Biochemist: The target is a PadR family transcriptional regulator from Nostocaceae: MAKHQFLLSSLEQDLLTLLRSHNGFYGLEILNVINQVRSKYKIKLLTCGSLYTTLGRMETQNFITSISSKTEKTPRRRYYTISQSGEEALKLIEEYRDRLASWSK

The starting nanobody, numbered sequentially, is: QVQLQESGGGLVQAGGSLRLSCAASGTGFDVYSSGWYRQAPGKQREWVAGIGSRGLTTYADFVKGRFTISRDNAKNTVFLQMNSLKPEDTAVYYCNRLVKRNGEWEDPWGKGTQVTVSS

Structure prediction before any mutation:
């Protein structure tokens, strides 16, 4: 089955949006950022498990890339960056929404 | 190789302020993210604040609006303005940056700067 570039979950869109601005954060930093925002809007906090499951899926889909730290050798110290494919997927969603918002006859 | 140097630490009374700086040396690298961390004696290093490539800032919960991370891209420097300091903020503060140079990722740490807050 061909990939559906527009079928990003809300969390996947949030992660791509964050990584476009904070490219190169490791998982704990990502978790803290998302949960600070979610707490401000009283949204259910993201668990570590859910985050890493989603990051893993997004890496498999080539929307993000992980980078092993050279200065901290633990397996869990990985930075995440948005890939070109991830940026394109996020751009397509934003373009689609802009066209809806600016529709004219 | 990119090297980082922190400055601006020192001894300050509770309620006081300090401004930390983190300068990066070298050329030919792109900065992706920067962050401040701290480590008190006998404790693990903990994240304090981060700033992304487009300037979006984030903070650990314990900051509670007291600290502000910022940067000056022309001087390749990241700052941490620390206000309303408390004795529990006493720690060595480290700068960490994620950079890319010649297609290779580097995540250097600075040597740290001591912040001591007396009661």
């Amino acid at each position: 089955m061909a990939k559906h570039q527009f079928l990003l979950s809300s969390l996947e869109q949030d992660l791509l949006t964050l990584l476009r601005s904070h490219n190169g954060f490791y998982g704990l930093e990502i978790l803290n950022v998302i949960n600070q925002v979610r707490s401000k809007y009283k949204i259910k906090l993201l668990t570590c498990g859910s985050l890493y499951t989603t990051l893993g899926r997004m890496e498999t889909q080539n929307f993000i890339t992980s980078i092993s730290s050279k200065t901290e050798k633990t397996p869990r110290r990985r930075y995440y960056t948005i890939s070109q494919s991830g940026e394109e997927a996020l751009k397509l969603i934003e373009e689609y929404r802009d066209r809806l918002a600016s529709w004219s006859k | 190789q990119v090297q980082l140097q922190e400055s601006g630490g020192g001894l300050v009374q509770a309620g006081g302020s300090l401004r930390l700086s983190c300068a990066a040396s070298g050329t030919g690298f792109d900065v992706y993210s920067s962050g401040w961390y701290r480590q008190a004696p006998g404790k693990q290093r903990e994240w304090v604040a981060g700033i992304g490539s487009r300037g979006l800032t984030t903070y650990a919960d314990f900051v509670k609006g007291r600290f502000t991370i910022s940067r000056d891209n022309a001087k390749n420097t990241v700052f941490l303005q620390m206000n309303s300091l408390k004795p529990e903020d006493t720690a060595v503060y480290y700068c960490n940056r994620l950079v890319k140079r010649n297609g290779e990722w580097e995540d250097p740490w600075g040597k740290g700067t001591q912040v001591t807050v007396s009661s």

Structural biologist: All structures and binding outcomes here are computed predictions, not measurements.

Biochemist: What does the first trial, T58K/Y59L in CDR2, do?

Structural biologist: Predicted affinity falls sharply. Binder Thr58 rests against target Val33, while Tyr59 grazes target Gln36. The variant has no reliable pose. A charged lysine may suit the valine poorly, but the two changes cannot be separated.

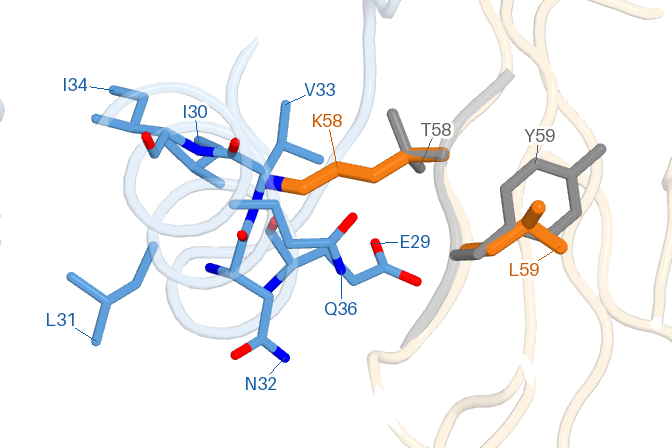
T58K/Y59L on the earlier pose near target Val33 and Gln36, with old side chains gray, new ones orange and target residues blue. Dashes in these pictures mark polar contacts in a single prediction; a bond that most other predictions lack is treated as absent in the text.

Biochemist: And S33Y/R54I?

Structural biologist: It is strongly disfavored by the calculation. Binder Ser33 lies against target Phe25, and Arg54 against target Ser21. No dependable complex emerges, perhaps because tyrosine overfills the serine's space.

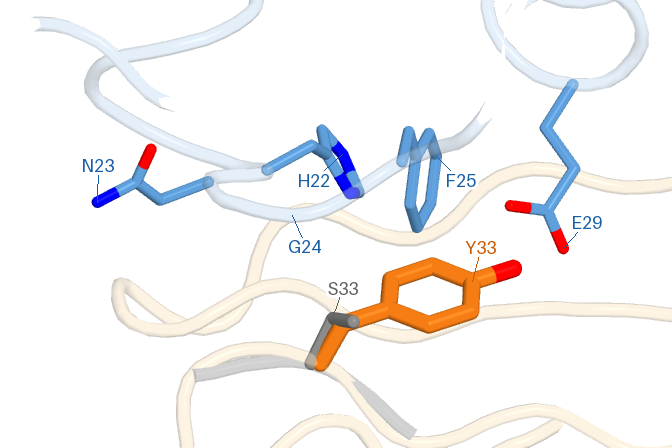
S33Y on the earlier pose, near target Gly24 and Phe25.

Biochemist: What about G52E/R54M?

Structural biologist: This is predicted to bind far worse, with its placement uncertain. Binder Gly52 just reaches target His22, so glutamate may add bulk and charge where there is little room. The arginine beside target Ser21 goes too.

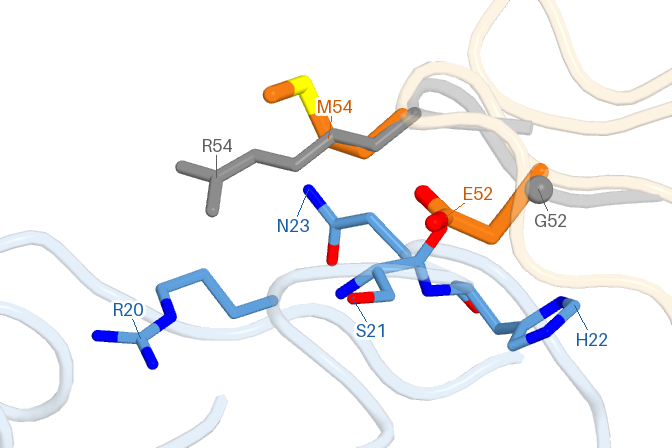
G52E/R54M on the earlier pose, near target Ser21 and His22.

Biochemist: How does Y32L/D107M fare?

Structural biologist: The calculation heavily disfavors it and cannot settle on a pose. Binder Tyr32 meets target Asn23, while Asp107 in CDR3 hydrogen-bonds to target Ser69, Thr71 and Tyr79. Methionine cannot reproduce that polar network, though this alone need not explain the result.

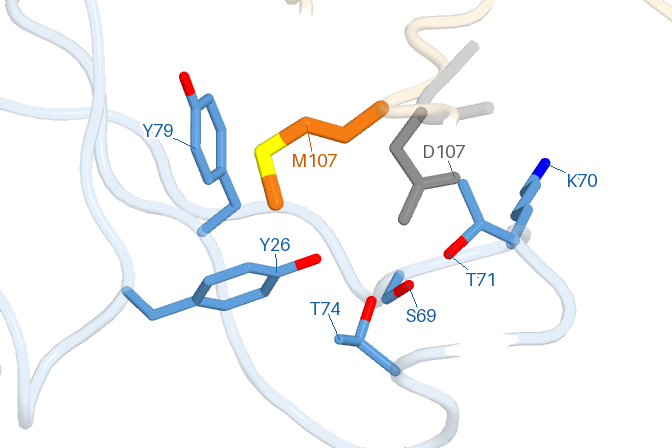
D107M beside target Ser69, Thr71 and Tyr79.

Biochemist: And Y32T/W105E?

Structural biologist: Predicted affinity drops steeply, and the docking is unreliable. Binder Trp105 covers target Ile67 and Thr81 on the strands. Glutamate is probably a poor cover for that largely nonpolar patch, although Tyr32 changes as well.

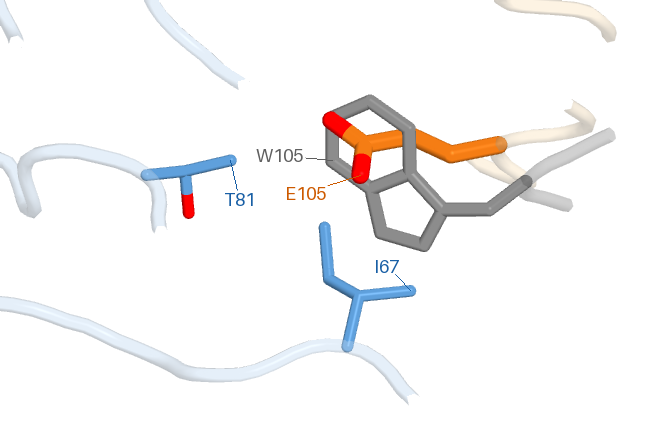
W105E on the earlier pose, facing target Ile67 and Thr81.

Biochemist: What comes of S33P/R54S/Y59G?

Structural biologist: It is predicted to bind much worse, without a trustworthy pose. These binder positions face target Phe25, Ser21 and Gln36, respectively. Proline removes a backbone hydrogen-bond donor, and the other changes strip away long side chains. Any could be responsible.

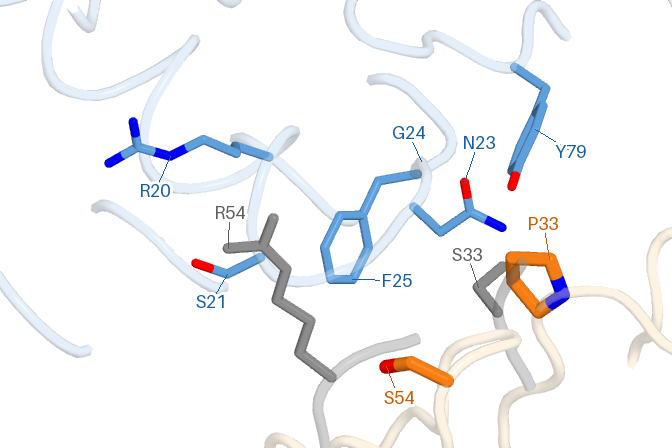
S33P/R54S near target Ser21 and Phe25.

Biochemist: What happens with S53Q/D107V?

Structural biologist: Predicted affinity rises, and this becomes the working design. The pose shifts. Binder Val107 sits against target Ser69 and Tyr79, bonding to Ser69 through its backbone, while Gln53 brushes target Asn23 rather than Ser21.

The aspartate's network disappears, as does the salt bridge from binder Glu104 to target Lys70. In exchange, the framework engages more: Tyr37 hydrogen-bonds to target Tyr79, the Arg45 backbone bonds to target Arg77, and Trp47 meets target Tyr26. Compact valine may permit this reseating, but neither change is tested alone.

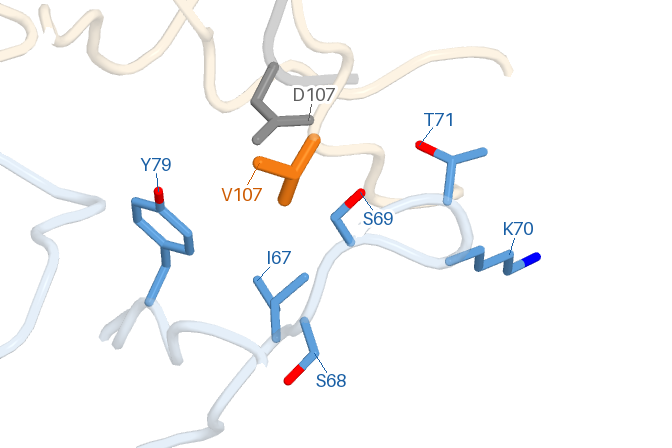
D107V beside target Ser69, Thr71 and Tyr79.

Biochemist: On that design, what does L56I/T58V/W105F do?

Structural biologist: It is disfavored by the calculation. Binder Ile56 keeps target His22 but trades Val33 for Phe25. Val58 adds target Asn32 to its existing partners, Glu29 and Val33. Phe105 still covers target Ile67 and Thr81, with a smaller ring. The contacts reveal no clear culprit.

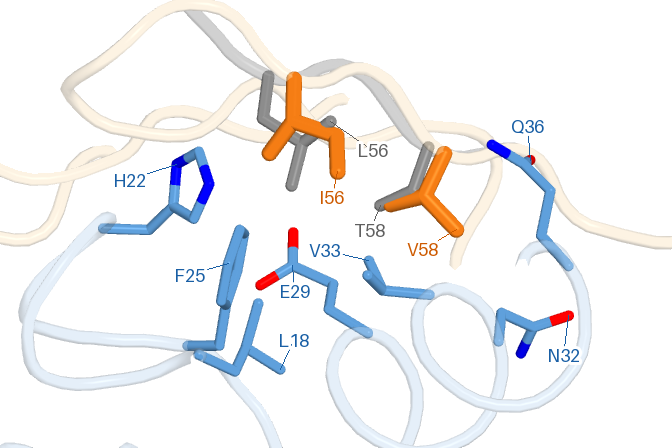
L56I/T58V near target His22, Phe25, Asn32 and Val33.

Biochemist: And Y32I/S33G/T58Y?

Structural biologist: Predicted affinity falls a long way, with no credible pose. In the working design, binder Ser33 hydrogen-bonds to the backbone of target Gly24. Glycine removes its hydroxyl, and tyrosine at 58 may crowd the helix at target Glu29 and Val33.

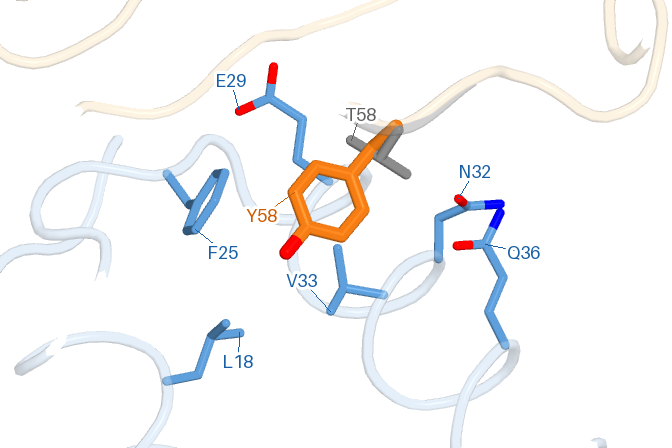
T58Y on the earlier pose, facing target Glu29 and Val33.

Biochemist: What about Y32F/W105F?

Structural biologist: The pair is predicted to bind far worse. Binder Phe32 meets target Asn23 more fully than tyrosine does, and Phe105 retains target Ile67 and Thr81, so the contacts do not explain it. Both variants with W105F lose ground, which suggests the larger ring matters.

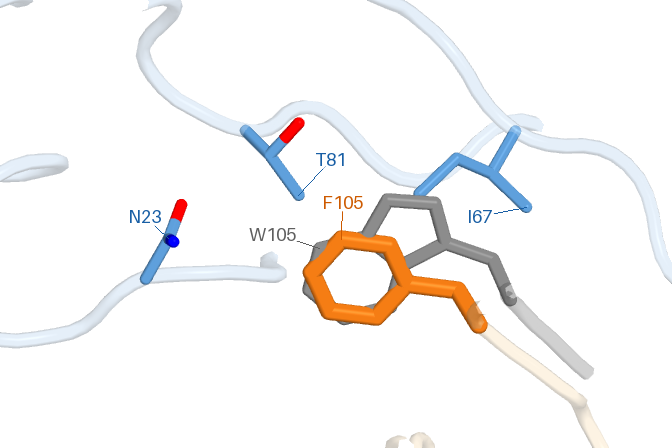
W105F beside target Ile67 and Thr81.

Biochemist: How does Y32G/T58V/Y59D turn out?

Structural biologist: It is strongly favored by the calculation and becomes the working design. Binder Gly32 still only skims target Asn23, but neighboring Ser33 exchanges its Gly24 bond for hydrogen bonds to the backbone of target His22 and Asn23. Glycine may let CDR1 settle against that loop.

Binder Val58 lies along target Glu29, Asn32 and Val33, while Asp59 loses the backbone bond that Tyr59 makes to Asn32. T58V also appears in a disfavored variant, so no single change earns the credit.

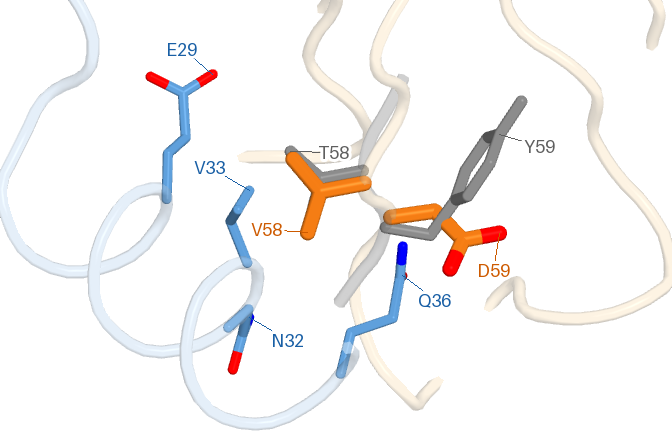
T58V/Y59D beside target Glu29, Asn32, Val33 and Gln36.

Biochemist: From there, what does S33M/G52N do?

Structural biologist: Predicted affinity plunges, and the pose becomes uncertain. Methionine lacks the hydroxyl of binder Ser33, which nestles into the target loop from His22 to Phe25. Asparagine adds bulk where binder Gly52 approaches the same loop. Crowding is plausible at both.

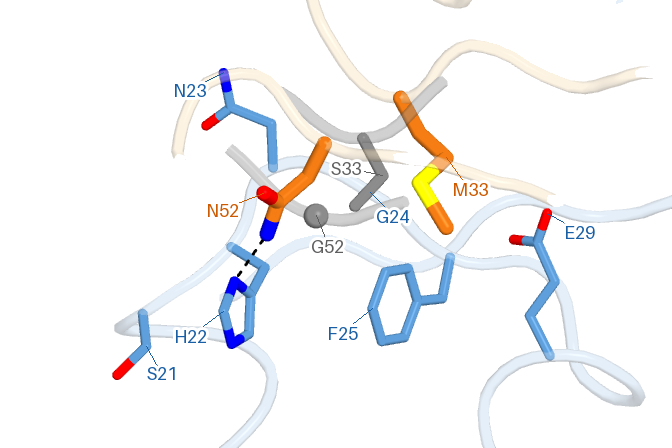
S33M/G52N near target His22, Asn23 and Phe25.

Biochemist: And G50H/Q53T/R54D?

Structural biologist: This is heavily disfavored by the calculation, with no convincing complex. Binder Gln53 now bonds to the backbone of target Ser21 and Asn23, and Arg54 leans on Ser21 and His22. Shorter replacements may not reach, while histidine at 50 may crowd target Phe25 and Glu29.

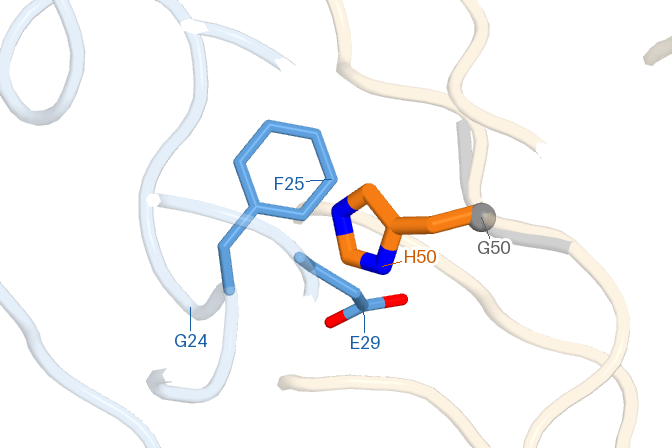
G50H on the earlier pose, near target Phe25 and Glu29.

Biochemist: What of Q53Y/L98M?

Structural biologist: It is predicted to bind much worse. Binder Met98 extends beyond target Gly24 to Ile67, Tyr79 and Thr81. However, Tyr53 loses the glutamine's hydrogen bonds, and Arg54 leaves target His22. The extra packing apparently cannot make up for that.

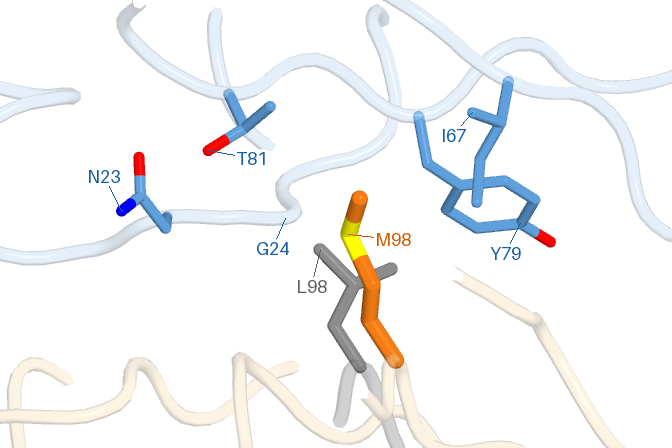
L98M near target Gly24, Ile67, Tyr79 and Thr81.

Biochemist: How about G32A/T57I?

Structural biologist: Predicted affinity falls sharply. Binder Ile57 loses the backbone bond that threonine makes to target Gln36. Ala32 still grazes target Asn23, but Ser33 loses its His22 bond, one bond to Asn23 and its contact with Gly24. Even a methyl at 32 may disturb CDR1, though T57I could be to blame.

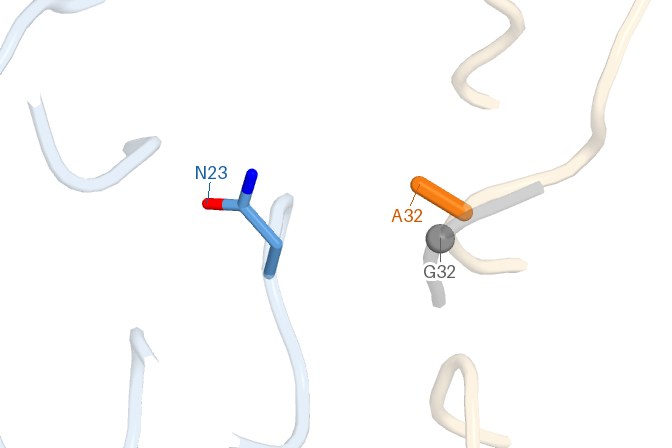
G32A beside target Asn23.

Biochemist: And G52I/Q53S?

Structural biologist: The calculation strongly disfavors it and finds no reliable pose. Isoleucine may collide with target His22 and Phe25, while serine is probably too short to keep binder Gln53's bonds to the target loop.

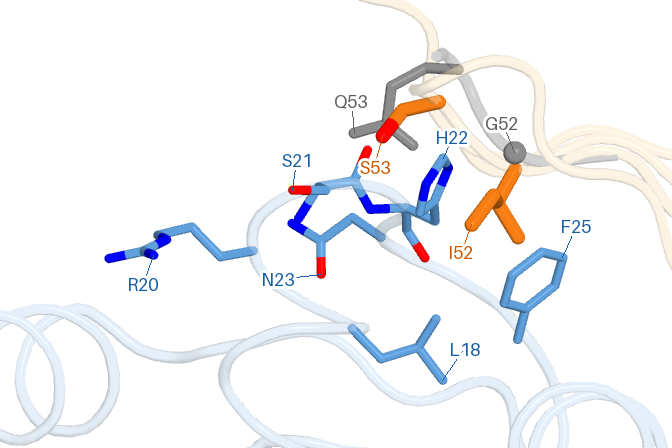
G52I/Q53S on the earlier pose, near target Ser21, His22, Asn23 and Phe25.

Biochemist: Which design comes out best overall?

Structural biologist: The one carrying Y32G/S53Q/T58V/Y59D/D107V. It is predicted to bind far better than the start, with a confidently modelled interface: QVQLQESGGGLVQAGGSLRLSCAASGTGFDVGSSGWYRQAPGKQREWVAGIGQRGLTVDADFVKGRFTISRDNAKNTVFLQMNSLKPEDTAVYYCNRLVKRNGEWEVPWGKGTQVTVSS

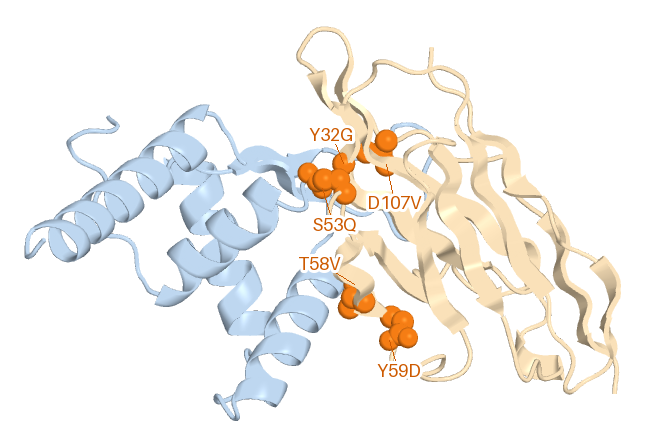
The final complex, with the target pale blue, the binder pale orange and the changed side chains as orange spheres.

Biochemist: What does this target want from a binder?

Structural biologist: The predictions favor hydrogen bonds to the target backbone from Ser21 to Asn23, supplied by a small polar binder Ser33 and a longer Gln53. Arg54 packs alongside, and glycines at 32, 50 and 52 seem to leave room.

Against the target helix, they favor binder Trp47 at Glu29 and Asn32, modest nonpolar Leu56 and Val58 at Val33, and the Thr57 backbone bond to Gln36. Along the target strands, they favor broad Trp105 over Ile67 and Thr81, compact Val107 by Tyr79, and hydrogen bonds to that tyrosine from binder Tyr37 and Asn96.

They disfavor variants that add bulk at binder positions 33, 50 or 52, shrink Trp105, or replace Gln53 or Arg54. Since every trial combines changes, these preferences for individual positions remain inferences.